Target, ribosomal protein L7 of the 50S subunit from Bacillota (possibly a single domain): MNETQRKVLLLLGLARKARKLEIGEEPCGIACRSGKAKLLLIAHDAGDHTFRRARSYCRAGKPPYLCVPFTKDELGDALGCNACALCAILDAPFAKAFLEDLPELAQQHEEILQELTRQTARVQKRRQEEKAHRKNVRFGKK

Starting binder, a nanobody: QVQLVESGGGLVQVGGSLRLSCVVSGSIFSSAFIGWYRQAPGKRREMVADIFSAGYIFYAGSVKGRFTISRDNAKKTSYLQMNNVKPEDTGVYYCRLRSQGIYWGQGTQVTVSS

Predicted structure:
């Protein structure tokens, strides 16, 4: 495993600690149905049943999903569990950063990266508008 | 319709070499993981090797240093080069494609004789 791959797994660990990651089939299914999941990740050695369930969570075209170049054991180690065949990133900026740090995967999934980039831009724009509104309310209004 | 056709199986002597091929039709090959799995009689199917790109290649511990997986995206083909084969390498070898779906070939028999 190269240094870039180790960095990406550390990013996933941080996402979990920040409560921006769901782990396992049922929590991922709930997150997908509720619209909270932004990117569904499938270990490349996940069983066929797990892959089919993951795909079924995304039949409405959202969220996007992809197989990642990590085993269940590698993902589990990064996330503090025995094995992880399926996990879901709940934050578009984290999902974008994750995919960007795997450039060969990103190149083959440009439409996913473009969608995550658009979602990230909308999140950033809303945050700037909220900052400006709070500043205006704070300094100029009752 | 996606189809995977394995070839190159057969009888090989212990310590010998064999090259398996898997030709894929009807799918987007370049965005997929393509792998080789094997099943010995009475045993479960196990992963042998998996490849997405030159930087994303995986091997089972039992075959590391002996087997090499590769892919040719222009020919939509994956290869498994099997060197220094052992009796425990005997089994049916299946090609698997995982992308937007899961697709398996019908398998090719490899028999290692002493």
């Amino acid at each position: 495993m190269n240094e870039t791959q180790r960095k990406v797994l550390l990013l996933l660990g941080l996402a979990r600690k920040a409560r921006k990651l769901e782990i396992g089939e049922e929590p991922c299914g709930i997150a997908c149905r509720s619209g909270k999941a932004k990117l569904l990740l499938i270990a490349h050695d996940a069983g066929d049943h797990t892959f089919r369930r993951a795909r079924s969570y995304c039949r409405a075209g959202k969220p996007p999903y992809l197989c990642v170049p990590f085993t269940k054991d590698e993902l589990g180690d990064a996330l503090g569990c025995n094995a992880c065949a399926l996990c879901a990133i709940l934050d578009a900026p984290f999902a974008k950063a994750f995919l960007e740090d795997l450039p060969e995967l990103a190149q083959q999934h440009e439409e996913i990266l473009q969608e995550l980039t658009r979602q990230t831009a909308r999140v950033q724009k809303r945050r700037q508008e909220e900052k400006a509104h709070r500043k205006n309310v704070r300094f100029g209004k009752k | 319709q996606v189809q995977l056709v394995e070839s190159g199986g057969g009888l090989v002597q212990v310590g010998g070499s064999l090259r398996l091929s898997c030709v894929v039709s009807g799918s987007i090959f370049s965005s997929a993981f393509i792998g080789w799995y094997r099943q010995a009689p009475g045993k479960r199917r196990e992963m042998v090797a998996d490849i997405f790109s030159a930087g994303y290649i995986f091997y089972a511990g039992s075959v590391k240093g002996r087997f090499t997986i590769s892919r040719d995206n222009a020919k939509k083909t994956s290869y498994l080069q099997m060197n220094n084969v052992k009796p425990e390498d005997t089994g049916v070898y299946y090609c698997r494609l995982r992308s937007q779906g899961i697709y398996w070939g019908q398998g090719t028999q490899v028999t290692v004789s002493s």

We number each chain sequentially, without an antibody numbering scheme. The site includes the target's loop from His44 to Gly47, the adjoining helix bearing Asp48 and Phe51, the stretch from Tyr65 to Pro69, and the helical residues Gln5, Glu104, Leu105 and Gln108. The binder's CDR1 and CDR2 gather around His44, Pro69 and Glu104, while CDR3 reaches toward Asp48 and Phe51.

Nothing here is measured in a laboratory: every structure and outcome is a computed prediction. Each variant is compared with the parent sequence, the best design so far. Mutations are always in the binder.

We begin in CDR2, with aspartate 50 to glycine and tyrosine 56 to arginine. Asp50 hydrogen-bonds to the target's His44, and Tyr56 rests against its Gln5 and Pro69. Our calculations indicate that the pair strongly disfavors complex formation. No reliable binding arrangement emerges. Losing a polar anchor or an aromatic face could each be responsible.

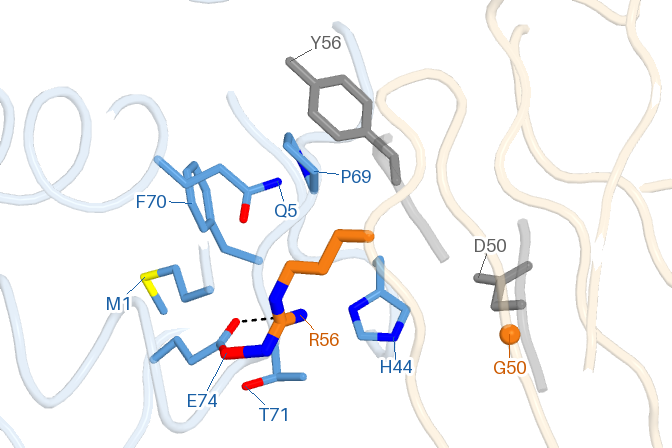
Tyrosine 56 to arginine and aspartate 50 to glycine near target Gln5, His44 and Pro69, with old side chains gray, new ones orange and target residues blue. Dashes in these pictures mark polar contacts in a single prediction; the text goes by what most predictions agree on, which may be fewer bonds.

Next, phenylalanine 33 to methionine accompanies tyrosine 56 to isoleucine. Phe33, in CDR1, lies against the target's His44, Cys67, Val68 and Pro69, sharing the proline with Tyr56. With these mutations, predicted association deteriorates sharply, and the binder's placement becomes uncertain. Both replacements are hydrophobic, so the flat shape of one or both rings may matter.

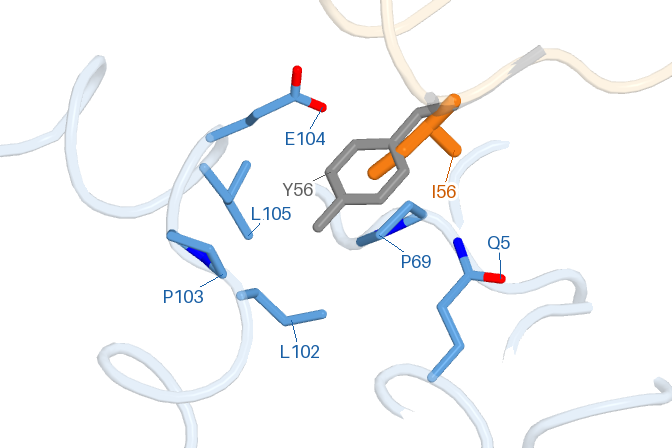
Tyrosine 56 to isoleucine, overlaid near target Gln5 and Pro69.

In CDR3, consider arginine 98 to aspartate with isoleucine 102 to arginine. Arg98 forms a salt bridge with the target's Asp48, hydrogen-bonds to the Ala46 backbone and leans on Phe51 and Cys67. Ile102 also meets Asp48 and Phe51. Placed in the parent sequence, the pair shifts modelled binding very unfavorably, leaving no dependable complex. Asp98 would bring a like charge toward Asp48, and Arg102 would make a hydrophobic contact charged.

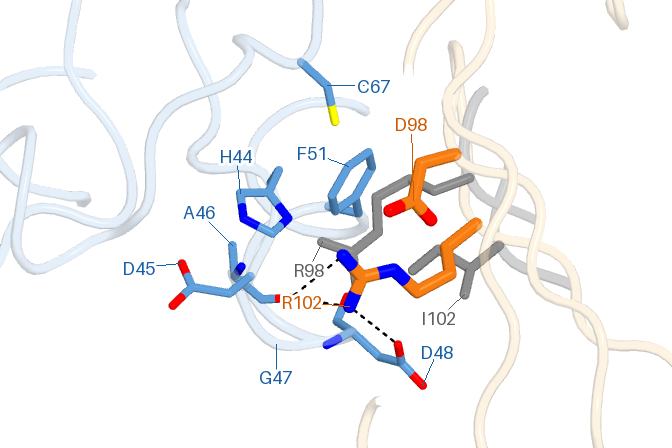
Arginine 98 to aspartate and isoleucine 102 to arginine near target Asp48 and Phe51.

Phenylalanine 33 to aspartate and tyrosine 56 to phenylalanine revisit two rings on the target's Pro69. This double substitution greatly reduces predicted affinity, and the binder finds no settled position. A carboxylate on a largely nonpolar patch is the likelier cause, though losing the tyrosine hydroxyl could contribute.

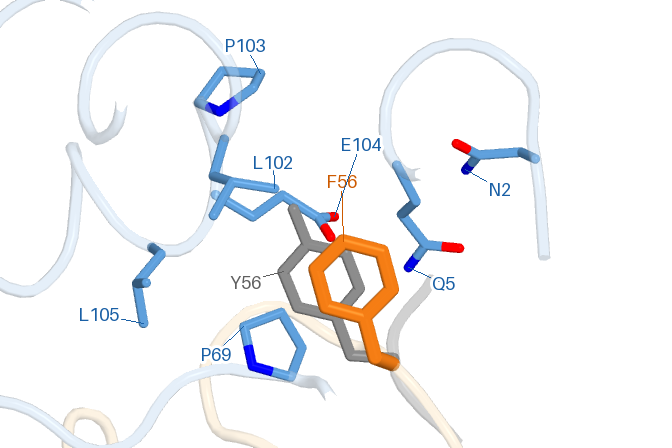
Tyrosine 56 to phenylalanine, overlaid near target Gln5, Pro69 and Glu104.

Serine 99 to arginine and glycine 101 to threonine enlarge two CDR3 residues. Both graze the target's Phe51, with Ser99 also near its Tyr65 and Gly101 near its Arg55. The predicted direction of binding is steeply downward. Without a trustworthy complex, crowding or an altered loop shape is only a guess.

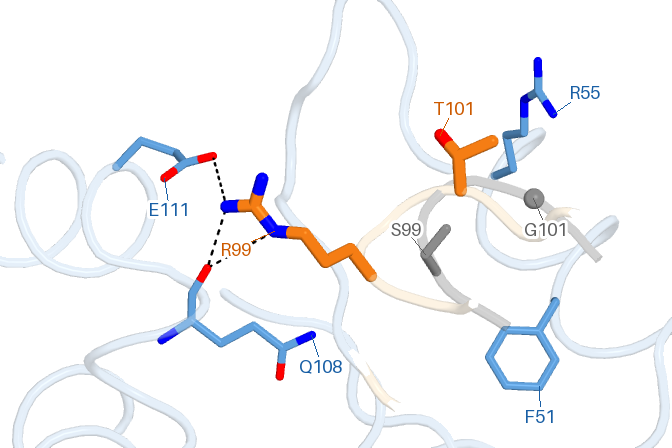
Serine 99 to arginine and glycine 101 to threonine, with target Phe51, Arg55 and Gln108.

Now take arginine 96 to serine with arginine 98 to tryptophan. Arg96 hydrogen-bonds to the target's His44 backbone, while Arg98 engages Ala46 and Asp48. The computed binding outlook is strongly negative, with no clear docking. Removing both arginines plausibly leaves this target loop short of hydrogen-bond donors.

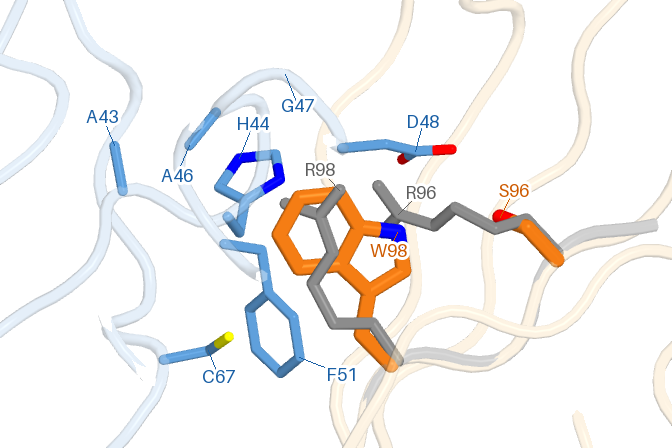
Arginine 98 to tryptophan and arginine 96 to serine, overlaid near target His44, Ala46 and Asp48.

Serine 99 to tryptophan, on its own, replaces a residue that only brushes the target's Phe51 and Tyr65. Our calculations indicate that it strongly disfavors complex formation, and the placement is unreliable. A lightly contacting position need not have spare room, and the loop may require a small residue here.

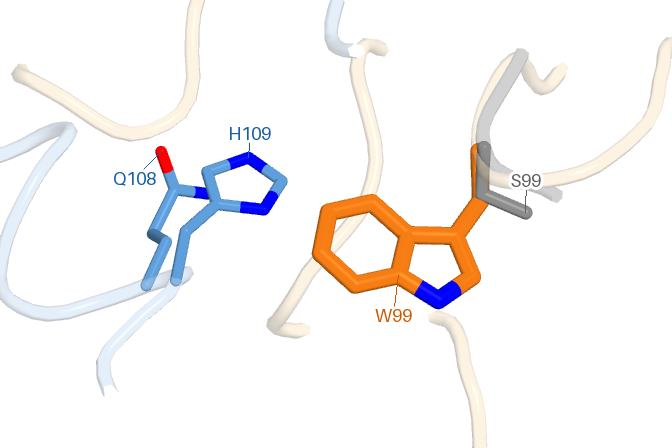
Serine 99 to tryptophan, with target Gln108 and His109.

Phenylalanine 52 to isoleucine comes with glutamine 100 to valine. Phe52, in CDR2, sits against the target's Leu105 and Gln108, and the Gln100 backbone hydrogen-bonds to its Arg55 and Tyr65. With this pair, modelled association worsens greatly and no convincing complex forms. Isoleucine may cover less of the helix, or branched valine may disturb the CDR3 backbone.

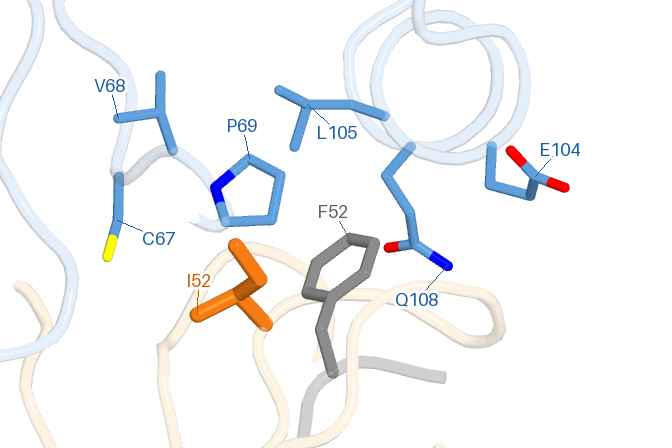
Phenylalanine 52 to isoleucine near target Leu105 and Gln108.

Phenylalanine 52 to tryptophan and serine 99 to leucine add bulk at the target's Leu105 and beside its Phe51, respectively. In the parent sequence, they shift predicted binding far in the unfavorable direction, again without a credible arrangement. This fits a size limit at position 99, although the larger ring could also be responsible.

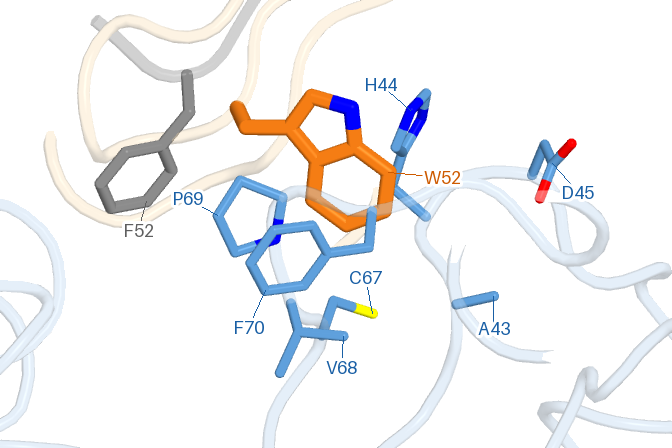
Phenylalanine 52 to tryptophan, overlaid near target His44, Cys67 and Pro69.

Serine 30 to arginine, in CDR1, is paired with glycine 101 to valine. Ser30 skims the target's Gln108, as Gly101 does its Phe51 and Arg55. The double substitution enhances predicted affinity and becomes the parent sequence. Both new residues remain marginal contacts, so the contacts do not explain the gain. Valine might stiffen CDR3, but neither mutation is isolated.

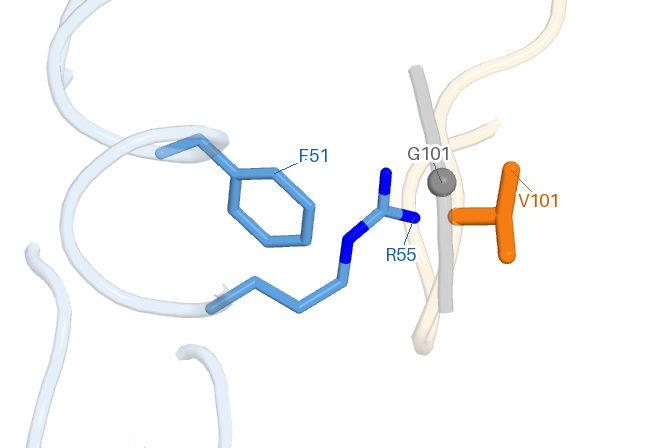
Glycine 101 to valine near target Phe51 and Arg55.

Arginine 98 to methionine and isoleucine 102 to leucine alter two side chains touching the target's Asp48 and Phe51. Predicted binding moves sharply downward, and the complex is poorly defined. Methionine cannot form the salt bridge, but we cannot separate that loss from the change at 102.

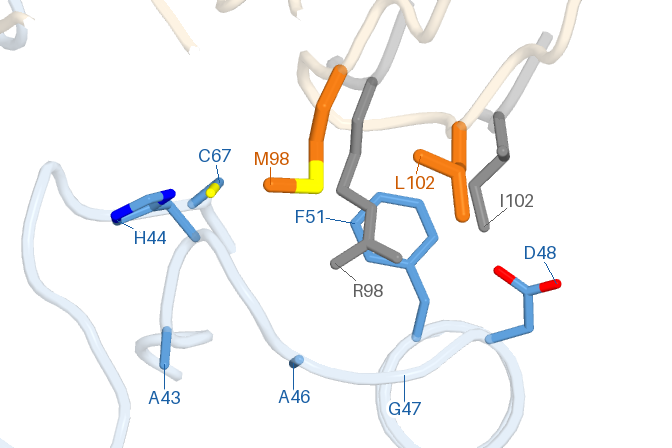
Arginine 98 to methionine and isoleucine 102 to leucine near target Asp48 and Phe51.

Phenylalanine 58 to histidine joins arginine 98 to tryptophan. Phe58, in CDR2, covers the target's His44 and Pro69, and Arg98 pairs with Asp48. The modelled outlook is very negative, with no secure placement. Tryptophan may be too broad for the space at 98, or histidine too polar at 58.

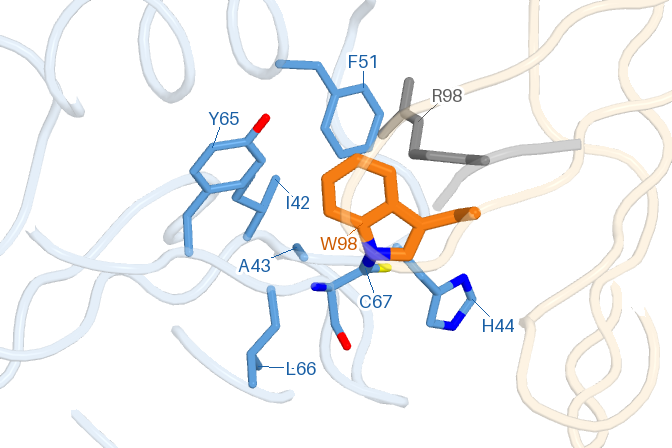
Arginine 98 to tryptophan near target His44, Phe51 and Cys67.

Arginine 30 to serine restores the starting residue near the target's Gln108, while glycine 55 to arginine changes a CDR2 position just within reach of its Asn2 and Gln5. Our calculations indicate that this pair strongly favors complex formation, and both mutations enter the parent sequence. The binder's Arg55 hydrogen-bonds to the target's Thr4 and lies along Glu104, while Ser30 remains peripheral. A long, positive side chain beside that glutamate is the likelier source of the gain.

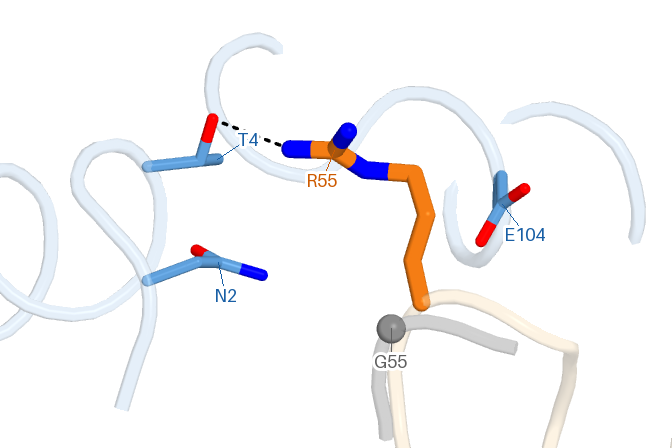
Glycine 55 to arginine near target Asn2, Thr4 and Glu104.

Arginine 98 to methionine is now tested alone, replacing the partner of the target's Ala46 and Asp48. With this mutation, predicted association seems to hold, and the parent sequence stays. Met98 keeps the packing on Phe51 and Cys67, and the binder's Arg96 takes over the hydrogen bond to the Ala46 backbone. In this background the salt bridge appears dispensable, perhaps because a long, flexible chain still fills the space.

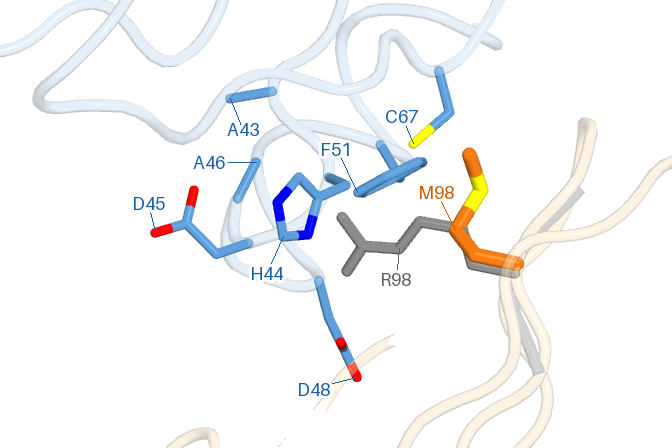
Arginine 98 to methionine near target Ala46, Asp48, Phe51 and Cys67.

Arginine 55 to aspartate comes with valine 101 to glycine. The arginine contacts the target's Thr4 and Glu104, and the valine lightly touches its Phe51 and Arg55. Placed in the parent sequence, the pair shifts computed binding unfavorably. Asp55 sits near the like charge of Glu104. The binder's Gln100 trades a hydrogen bond to the Tyr65 backbone for one to the target's Arg55, and Ile102 gains contact with Arg52. Repulsion is a reasonable explanation, but a looser CDR3 could contribute.

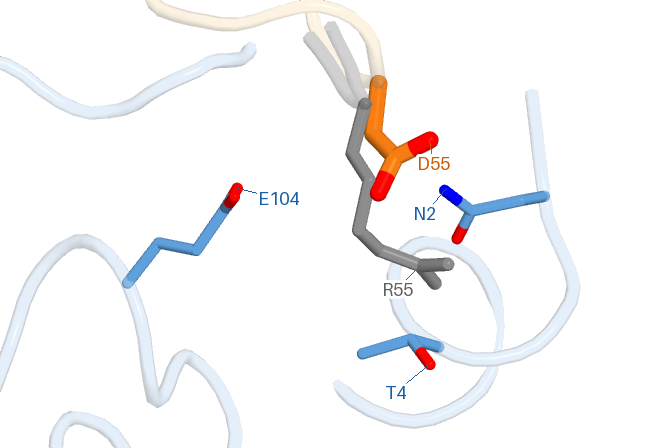
Arginine 55 to aspartate near target Thr4 and Glu104.

Consider arginine 98 to serine with glutamine 100 to tryptophan. Arg98 spans the target's Ala46, Asp48, Phe51 and Cys67, while Gln100 now packs against Tyr65 and makes several hydrogen bonds to it. These substitutions greatly reduce predicted affinity. The binder shifts: Trp100 lands on the target's Ala15, Ala18 and Lys20, Ser98 scarcely reaches Leu11, and Ile102 leaves Asp48. CDR3 has apparently lost the contacts that held it in register.

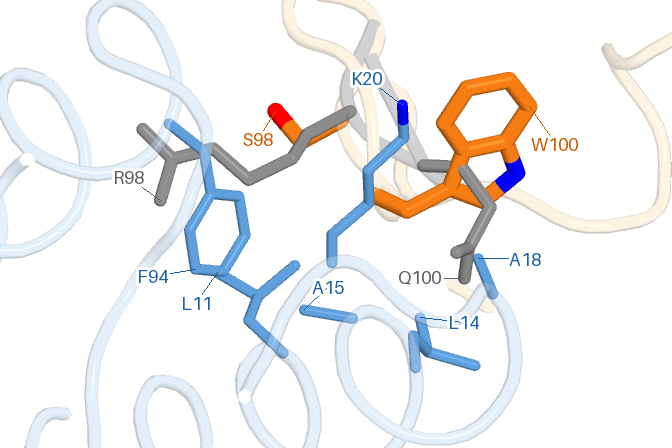
Glutamine 100 to tryptophan and arginine 98 to serine, overlaid near target Leu11, Ala15, Ala18 and Lys20.

Tyrosine 56 to asparagine removes a ring that now rests on the target's Gln5, Pro69 and Glu104. The predicted direction of binding is strongly downward. Asn56 hydrogen-bonds to Gln5 and Glu104 and still touches Pro69, but those bonds apparently cannot replace broad aromatic packing. Every earlier variant lacking this tyrosine also fares poorly, though each carries a second mutation.

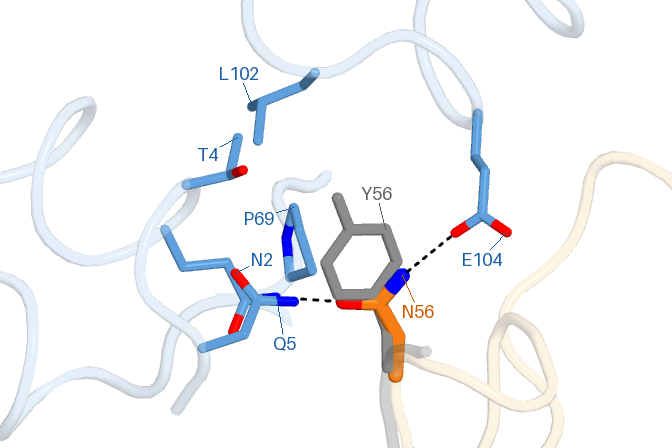
Tyrosine 56 to asparagine near target Gln5, Pro69 and Glu104.

Isoleucine 102 to leucine, by itself, changes the branching of a side chain against the target's Asp48 and Phe51. The computed binding outlook is positive, and the mutation joins the parent sequence. Leu102 has the same partners, so a better fit is only an inference. Both this mutation and Met98 are tolerated singly here, so their earlier joint loss may reflect the combination or the older parent, which lacked the binder's Arg55.

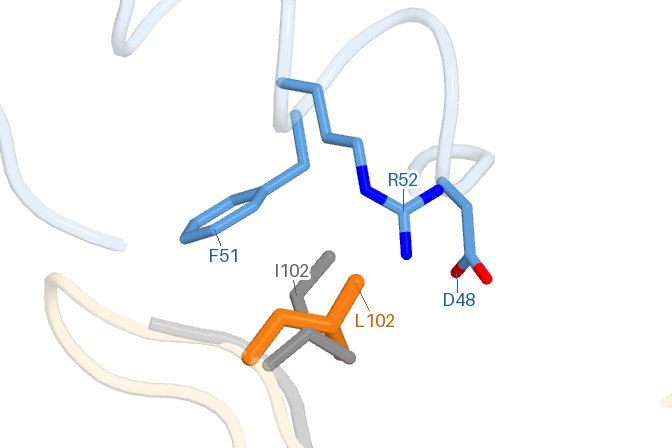
Isoleucine 102 to leucine near target Asp48, Phe51 and Arg52.

The best design overall is this variant: QVQLVESGGGLVQVGGSLRLSCVVSGSIFSSAFIGWYRQAPGKRREMVADIFSARYIFYAGSVKGRFTISRDNAKKTSYLQMNNVKPEDTGVYYCRLRSQVLYWGQGTQVTVSS

It differs from the start by glycine 55 to arginine, glycine 101 to valine and isoleucine 102 to leucine. It is predicted to bind far better, with a confidently modelled interface.

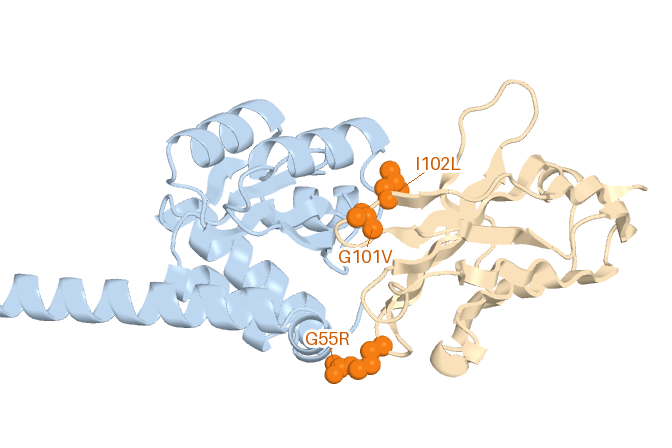
The final complex, with the target pale blue, the binder pale orange and side chains that differ from the start as orange spheres.

What does this target want? The predictions favor aromatic rings around its Pro69, most clearly the binder's Tyr56, along with Phe33 and Phe58, and Phe52 against Leu105. They favor arginine at 55 near the target's Glu104, leucine at 102 against Phe51, and a long, flexible side chain at 98, either arginine or methionine. The best design also keeps Val101 and a polar network: Asp50 and Arg96 to the target's His44, Ser53 to Glu104, Gln100 to Tyr65, and framework Trp104 to Asp48. None of these, nor the three phenylalanines, is tested alone. The predictions argue against bulk at 99 and a small polar residue at 56 and, less firmly because the evidence comes from paired mutations, against acidic residues at 33, 55 or 98 and serine or tryptophan at 98.